Designing an antibody against a DUF6916 protein

The target is a DUF6916 domain-containing protein from Pseudomonadaceae: MLNLISAEHFLQLQGQVCEFAADTGETLLLRVDSVNLKPNARMPSASAETRVPFSVGLTAMQPTRFMDGSCTVELPQLGRVSQLMVLREAALDRDPTQHYFQILFN

The starting antibody Fv, numbered sequentially along each chain: VH: EVKLEESGGGLVQPGGSMKLSCAASGFDLEDYYIDWVRQSPEKGLEWVAEILSKEAGYAIHYAESVKGRFTVSRDDSKSSVYLQMNSLRAEDTGIYYCSGDLFGYWGQGTLVTVSA VL: QVVLTQSPGIMSASPGEKVTITCSASSSVFALYWFQQKPGTSPKLWIYSTFNLLSGVPARFRGSGSGTSYSLTISRMEAEDAATYYCQQGLFGGPTFGGGTKLEIK

Folding the sequences together gives this model.
Amino acid sequence: MLNLISAEHFLQLQGQVCEFAADTGETLLLRVDSVNLKPNARMPSASAETRVPFSVGLTAMQPTRFMDGSCTVELPQLGRVSQLMVLREAALDRDPTQHYFQILFN
Amino acid sequence: EVKLEESGGGLVQPGGSMKLSCAASGFDLEDYYIDWVRQSPEKGLEWVAEILSKEAGYAIHYAESVKGRFTVSRDDSKSSVYLQMNSLRAEDTGIYYCSGDLFGYWGQGTLVTVSA
Amino acid sequence: QVVLTQSPGIMSASPGEKVTITCSASSSVFALYWFQQKPGTSPKLWIYSTFNLLSGVPARFRGSGSGTSYSLTISRMEAEDAATYYCQQGLFGGPTFGGGTKLEIK
């Protein structure tokens, strides 16, 4: 299932708030803000048929103590997809009052 | 510009106490997680303690090696985080850094030497 | 507690040479972070969330890996890349660091 996920599934959701159900029982409302292709992050042994690595940038709509964990979300065409690793991300030069997360697909 | 500056290090005898300060500027301290990390030739980089943001309830966690001896506190009105170190041991010797925003920003470090 | 083992501990590389530094975790982790440290300075975040180069990091750097096996790669060594590199895992409640890899220019 996770190897069937492509950047296009999240591009269709860009700008939308999605419900991520954490395995801990917490529900996260995260807006899909960006989808970033990382073609230079391919494993050296990767074939041309291997998915281009990408990351999905997310912003929480509410304050949360969630740091990282496995989540379930509804994706177009794929339905409910579980075991998505959602990771808190440093704000860096962004608005520090917002809570940033990402999902990595390698 | 985000800036972190540690102070308060120096020479202390085993069993002594010392308080380190981490002054923050260029951001609102309550929005950031702050970590203390120390570095020594013997152990390399070693996480010591953290205090989370206001929205994370200011939760505090300690490494097992310092639990019960070290205390983290914060004073948002002074934009500062503190590390109170008690019952100091030789193995606590090292450069102490404060780091913010999930290790995105680091201060310059302050040297703590615990020696008889 | 997750133990990170870096390899090699020290290495030299000529300008233009490809460099690979590895970080092995004692159990699976979700993301790995890399720091660069030059003598007399504090560590600097270099690669975050396994793949993402910090702003200002040269494009010759690459992060890769998953599970227990991660690497930092420099496609073409430059003199300014000589430094000690540390890997790190965990976001709260027990972050751990690797022992470091000292990279020297030849």
């Amino acid at each position: 299932m996770l190897n069937l996920i492509s950047a296009e599934h999240f591009l269709q959701l860009q700008g939308q708030v999605c419900e991520f159900a954490a395995d801990t029982g917490e529900t996260l409302l995260l807006r899909v803000d960006s989808v970033n292709l990382k073609p230079n992050a391919r494993m050296p042994s990767a074939s041309a048929e291997t998915r281009v690595p990408f990351s999905v940038g997310l912003t929480a709509m509410q304050p949360t103590r969630f740091m990282d964990g496995s989540c379930t979300v509804e994706l177009p065409q794929l339905g409910r997809v579980s075991q998505l690793m959602v990771l808190r991300e440093a704000a860096l030069d962004r608005d520090p009052t917002q809570h940033y997360f990402q999902i990595l697909f390698n | 510009e985000v800036k972190l500056e540690e102070s308060g290090g120096g020479l202390v005898q085993p069993g002594g106490s010392m308080k380190l300060s981490c002054a923050a500027s260029g951001f609102d301290l309550e929005d950031y997680y702050i970590d203390w990390v120390r570095q020594s030739p013997e152990k390399g980089l070693e996480w010591v303690a953290e205090i989370l943001s206001k929205e994370a309830g200011y939760a505090i966690h300690y490494a097992e090696s310092v639990k019960g001896r070290f205390t983290v506190s914060r004073d948002d009105s002074k934009s500062s985080v503190y590390l109170q170190m008690n019952s100091l041991r030789a193995e606590d010797t090292g450069i102490y850094y404060c780091s913010g925003d999930l290790f995105g920003y680091w201060g310059q470090g302050t040297l703590v030497t615990v020696s008889a | 507690q997750v133990v990170l083992t870096q390899s090699p501990g020290i290495m030299s590389a000529s300008p233009g040479e490809k460099v690979t530094i590895t970080c092995s975790a004692s159990s699976s982790v979700f993301a790995l972070y890399w720091f660069q440290q030059k003598p007399g300075t504090s560590p600097k975040l270099w690669i975050y969330s396994t793949f993402n180069l910090l702003s200002g990091v040269p494009a010759r750097f690459r992060g890769s890996g998953s599970g227990t096996s991660y690497s930092l790669t420099i496609s073409r060594m430059e003199a300014e890349d000589a430094a000690t590199y540390y890997c790190q895992q965990g976001l709260f409640g027990g972050p751990t660091f690797g022992g470091g890899t000292k990279l020297e220019i030849k």

All structures and effects on binding are computed predictions, untested by experiment.

Design 1. What follows from changing heavy-chain leucine 102 to phenylalanine?

Result: The design underperforms badly in silico. Leu102, in CDR-H3, rests against target Arg88, Glu89 and Ala90. The ring may be too bulky here, but the variant cannot be placed reliably on the target, so its contacts are unknown.

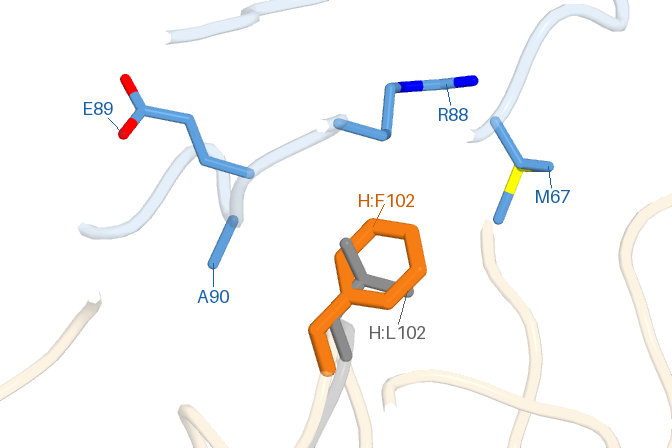
Heavy-chain leucine 102 (gray) to phenylalanine (orange), with target Met67, Arg88, Glu89 and Ala90 in blue. The close-ups each come from a single predicted structure, whose polar contacts are dashed; a bond that most other predictions lack is treated as absent in the text.

Design 2. What happens on changing heavy-chain alanine 56 to asparagine and glycine 57 to aspartate?

Result: The modelled interface improves, and both replacements enter the parent sequence, the base for subsequent changes. The old CDR-H2 residues only graze target Arg65. Asn56 lightly touches target Arg65 and Met67, while Asp57 forms a salt bridge with that arginine. Charge pairing plausibly helps, though neither replacement is tested alone.

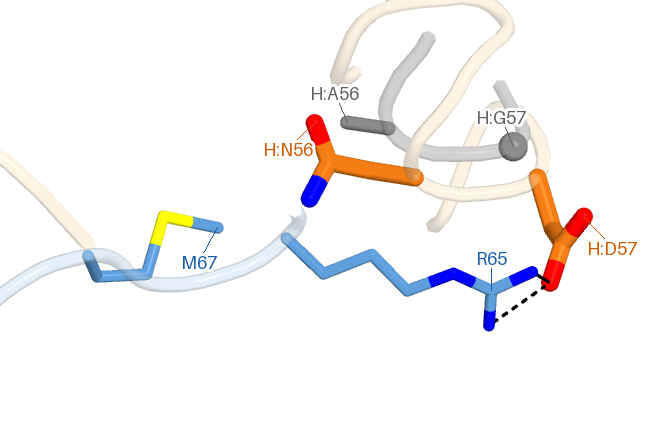
Heavy-chain alanine 56 to asparagine and glycine 57 to aspartate, with target Arg65 and Met67.

Design 3. How does heavy-chain tyrosine 105 to arginine fare?

Result: It is predicted to stabilize the complex greatly and joins the parent sequence. This CDR-H3 position gives up packing against target Leu92 but keeps the hydrogen bond to its backbone. It also gains a salt bridge with target Asp93, the likely source of the benefit. Elsewhere in the heavy chain, Tyr33 now packs against target Arg88, Asn56 hydrogen-bonds to the target's Arg65 backbone, and Glu55 trades a hydrogen bond with target His99 for contact with Thr64.

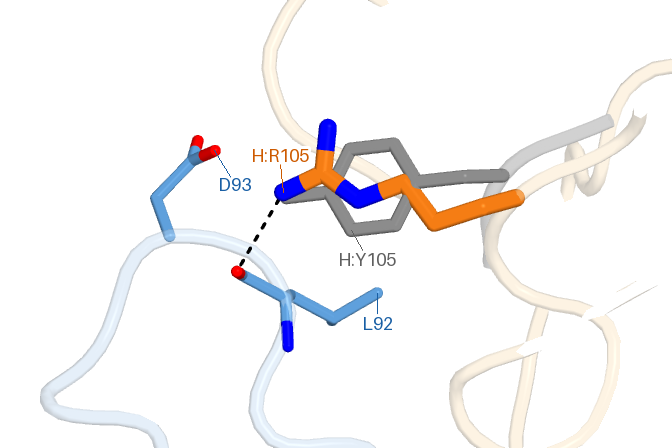
Heavy-chain tyrosine 105 to arginine, with target Leu92 and Asp93.

Design 4. What comes of pairing heavy-chain leucine 102 to phenylalanine with light-chain phenylalanine 51 to tryptophan?

Result: The pair underperforms in silico. Phe102 reaches target Met67 but leaves Glu89, while Trp51, in CDR-L2, exchanges target Phe54 and Ser55 for Pro53 and Leu104. Heavy-chain Tyr33 loses its hold on target Arg88, as does heavy-chain Leu52 on target Met67. Either replacement could be responsible.

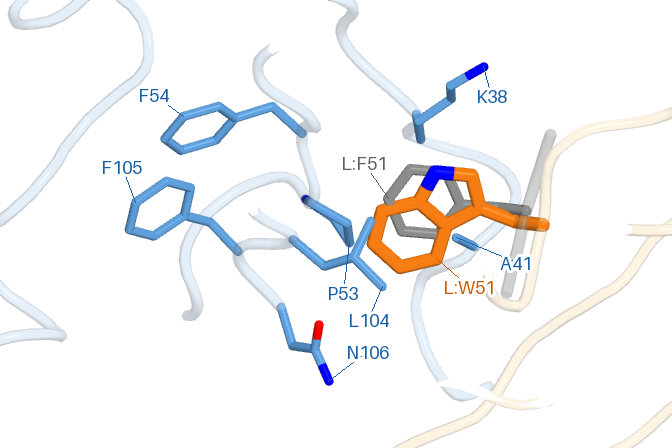
Light-chain phenylalanine 51 to tryptophan, with target Lys38, Ala41, Pro53, Phe54 and Leu104.

Design 5. What if heavy-chain leucine 102 to phenylalanine accompanies heavy-chain glycine 104 to alanine?

Result: The modelled interface deteriorates. Phe102 keeps leucine's partners and adds target Met67, while Ala104, like the glycine, only skims the target. Heavy-chain Tyr33 and Leu52 again lose target Arg88 and Met67, respectively, suggesting that the ring gains contact at its neighbours' expense.

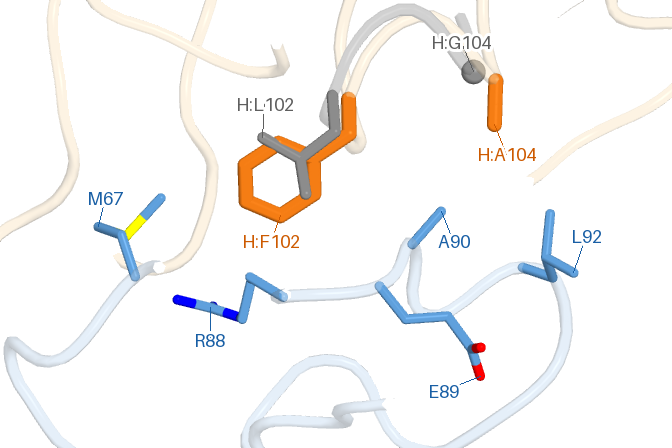
Heavy-chain leucine 102 to phenylalanine and glycine 104 to alanine, with target Met67, Arg88, Ala90 and Leu92.

Design 6. What does light-chain phenylalanine 51 to tryptophan do alone?

Result: It is predicted to destabilize the complex markedly. Trp51 retains phenylalanine's contacts with target Lys38, Ala41, Phe54 and Ser55 and spreads onto Pro53, Leu104 and Phe105. However, packing is lost between light-chain Ser49 and target Leu104, heavy-chain Tyr33 and target Arg88, and heavy-chain Glu55 and target Thr64. The larger ring may shift how the whole antibody sits.

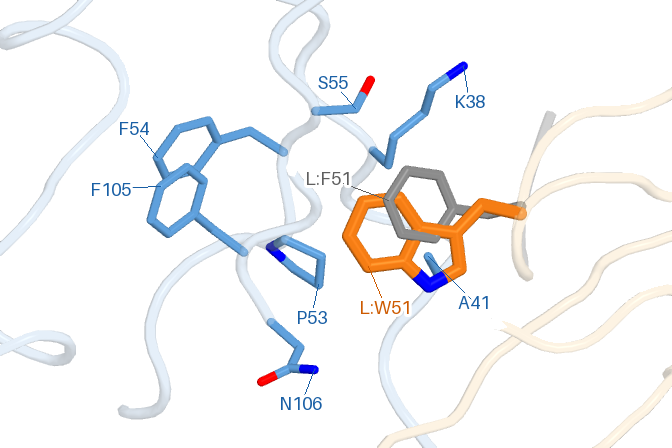
Light-chain phenylalanine 51 to tryptophan, with target Lys38, Ala41, Pro53, Phe54, Ser55 and Phe105.

Design 7. How does light-chain phenylalanine 51 to tryptophan combine with light-chain phenylalanine 92 to serine?

Result: In silico, the combination underperforms the parent sequence. Trp51 again covers more surface, now including target Asn106. In CDR-L3, Phe92 lies against target Met67 and Arg88, whereas the small serine scarcely reaches Met67. Heavy-chain Tyr33 also loses target Arg88. The setback is smaller than with Trp51 alone, which the contacts do not clearly explain.

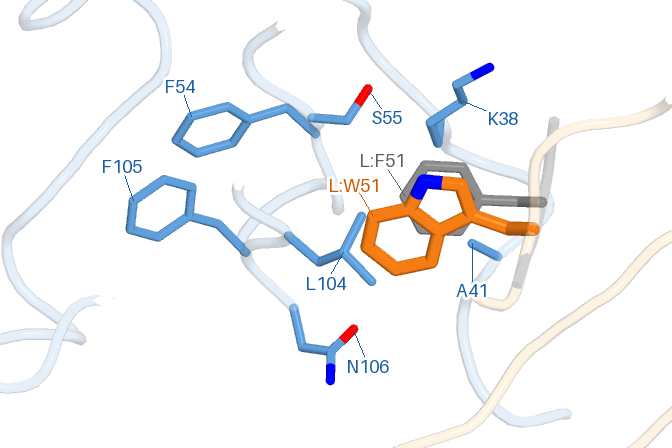
Light-chain phenylalanine 51 to tryptophan, with target Lys38, Ala41, Phe54, Leu104 and Asn106.

Design 8. What is the effect of light-chain phenylalanine 92 to histidine?

Result: The replacement is predicted to destabilize the complex. His92 stays against target Met67 and hydrogen-bonds to Asp68, but lets go of Arg88. Heavy-chain Tyr33 and Leu52 also lose their contacts in this patch. The new polar bond apparently cannot make up for the packing around a hydrophobic ring.

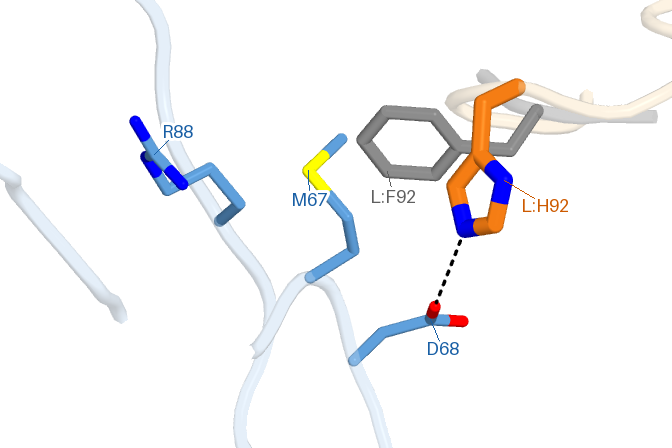
Light-chain phenylalanine 92 to histidine, with target Met67, Asp68 and Arg88.

Design 9. What about heavy-chain aspartate 101 to tyrosine together with light-chain alanine 31 to serine?

Result: The design underperforms severely in silico. In the parent sequence, Asp101 of CDR-H3 lies against target Ala90 and Ala91 and hydrogen-bonds to the backbone of Ala91 and Leu92. Ala31 of CDR-L1 merely brushes target Leu87 and Leu104. Losing the aspartate's bonds is a plausible cause, but the variant yields no trustworthy bound structure and neither replacement is isolated.

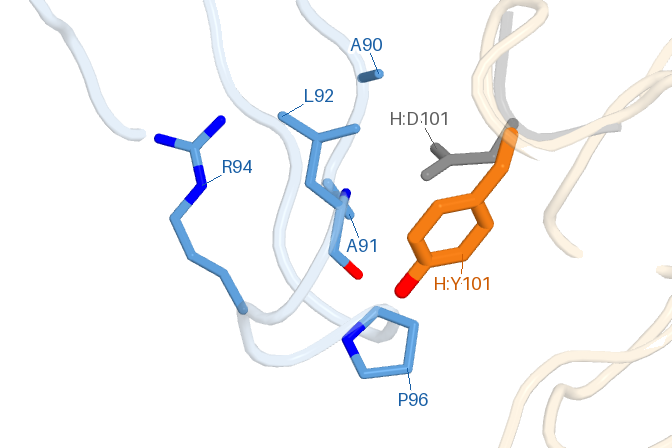
Heavy-chain aspartate 101 to tyrosine, laid onto the parent's pose, with target Ala90, Ala91 and Leu92.

Design 10. What does heavy-chain asparagine 56 to glutamate bring?

Result: The modelled interface deteriorates. Glu56 still touches target Met67 and gains a salt bridge with Arg88, but the hydrogen bond to the Arg65 backbone disappears. Asparagine's amide can donate a hydrogen bond, which a carboxylate cannot. Another negative charge between heavy-chain Glu55 and Asp57 may also be costly.

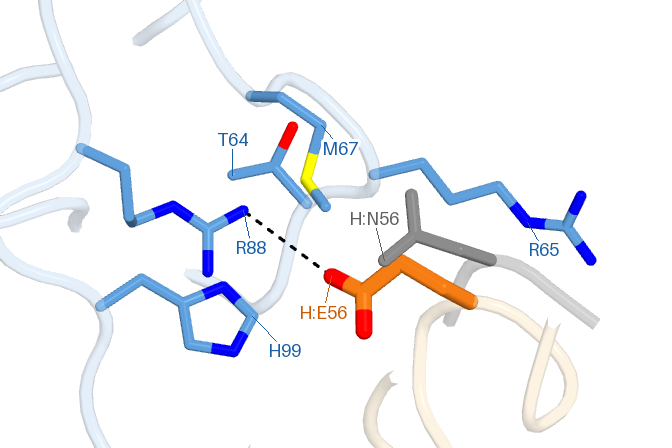
Heavy-chain asparagine 56 to glutamate, with target Arg65, Met67 and Arg88.

Design 11. How do heavy-chain aspartate 31 to tyrosine and leucine 102 to phenylalanine fare together?

Result: They are predicted to destabilize the complex substantially. Asp31, in CDR-H1, makes glancing contact with target Pro96 and Thr97, and tyrosine settles against Thr97. Phe102 swaps target Glu89 for Met67, while heavy-chain Tyr33 and Leu52 lose their partners. That recurring disruption may contribute, though the share due to Tyr31 is unknown.

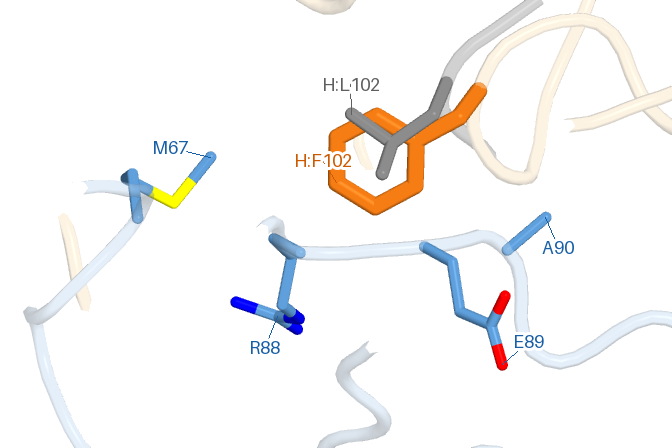
Heavy-chain leucine 102 to phenylalanine, with target Met67, Arg88, Glu89 and Ala90.

Design 12. What happens with heavy-chain leucine 102 to glycine?

Result: It underperforms by a wide margin in silico. No dependable bound arrangement emerges. Glycine removes the side chain that meets target Arg88, Glu89 and Ala90, probably leaving a gap and loosening the loop.

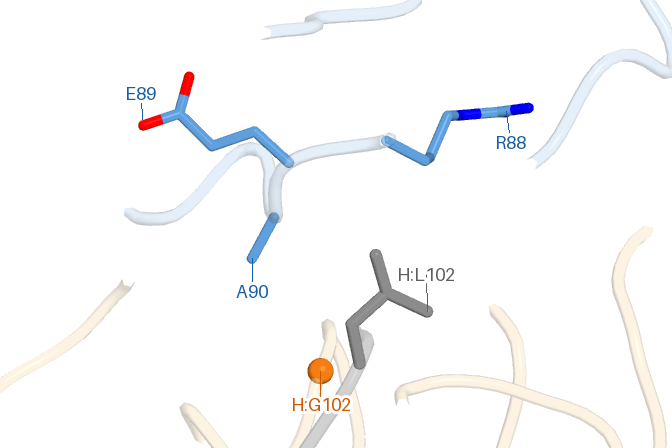
Heavy-chain leucine 102 to glycine, with target Arg88, Glu89 and Ala90.

Design 13. What if heavy-chain aspartate 31 to tyrosine joins light-chain phenylalanine 51 to tryptophan?

Result: The modelled interface deteriorates sharply. Tyr31 leans on target Thr97, and Trp51 adds target Pro53, Leu104 and Phe105. Heavy-chain Glu55 regains its hydrogen bond to target His99, but heavy-chain packing is lost at target Arg88, Met67 and Thr64. The pattern resembles that of Trp51 alone, so the tryptophan may be enough to explain it.

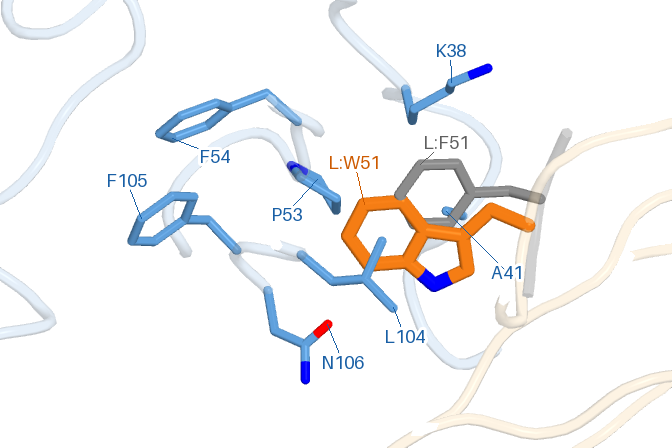
Light-chain phenylalanine 51 to tryptophan, with target Lys38, Ala41, Pro53, Leu104 and Phe105.

Design 14. What follows from heavy-chain aspartate 31 to phenylalanine plus leucine 102 to phenylalanine?

Result: This pair strongly underperforms in silico. Phe31 meets target Thr97, and Phe102 again exchanges target Glu89 for Met67. Heavy-chain Tyr33, Leu52 and Glu55 each lose packing. The outcome resembles design 11, suggesting that the tyrosine hydroxyl is not the main difficulty there.

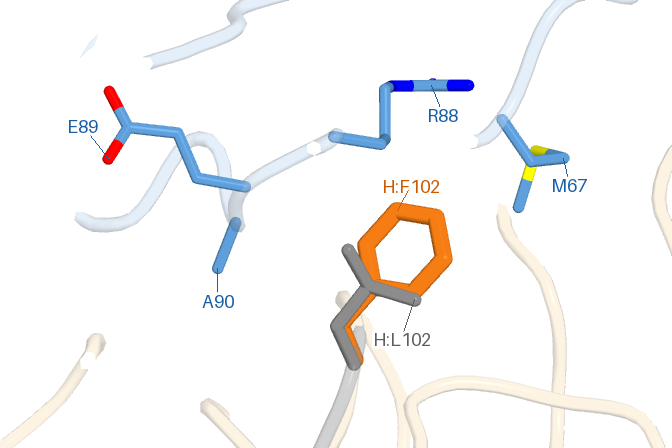
Heavy-chain leucine 102 to phenylalanine, with target Met67, Arg88, Glu89 and Ala90.

Design 15. What is the effect of light-chain leucine 91 to asparagine?

Result: It is predicted to destabilize the complex greatly. Leu91, in CDR-L3, hardly contacts target Arg88, while asparagine hydrogen-bonds to that residue's backbone. Heavy-chain Leu52 and Glu55 lose packing against target Met67 and Thr64, respectively. Shielding a polar amide from water may cost more than the bond returns, but the contacts leave the size of the loss unexplained.

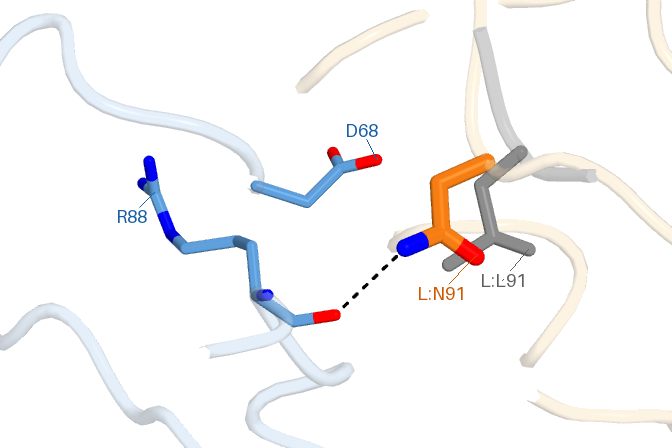
Light-chain leucine 91 to asparagine, with target Asp68 and Arg88.

The best overall is design 3, which carries heavy-chain Asn56, Asp57 and Arg105. It far outperforms the starting antibody in silico, and its interface is predicted with moderate confidence.

Its sequence: VH: EVKLEESGGGLVQPGGSMKLSCAASGFDLEDYYIDWVRQSPEKGLEWVAEILSKENDYAIHYAESVKGRFTVSRDDSKSSVYLQMNSLRAEDTGIYYCSGDLFGRWGQGTLVTVSA VL: QVVLTQSPGIMSASPGEKVTITCSASSSVFALYWFQQKPGTSPKLWIYSTFNLLSGVPARFRGSGSGTSYSLTISRMEAEDAATYYCQQGLFGGPTFGGGTKLEIK

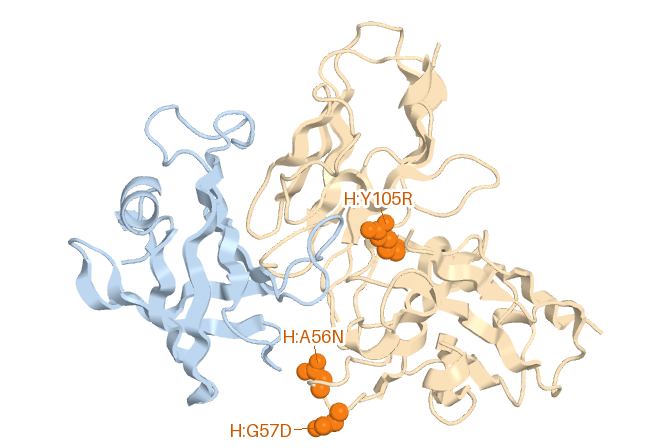
The final complex, with the target pale blue, the antibody pale orange and the replaced side chains as orange spheres.

The predictions favor polar side chains matched to the target's loops. On the heavy chain, these are arginine at 105 for target Asp93, aspartate at 101 for the target's Ala91 and Leu92 backbone, and asparagine at 56 with aspartate at 57 near target Arg65. The Asp57 salt bridge is less certain, since it is not among the final model's main contacts.

They also favor keeping the existing packing: a medium-sized aliphatic leucine at heavy-chain 102, phenylalanines at light-chain 51 and 92, and a nonpolar leucine at light-chain 91. Avoid phenylalanine or glycine at heavy-chain 102 and tryptophan at light-chain 51. Aromatics at heavy-chain 31, tried only in combination, offer no rescue. Weigh any new contact against what it displaces, especially heavy-chain Tyr33 on target Arg88 and heavy-chain Leu52 on target Met67.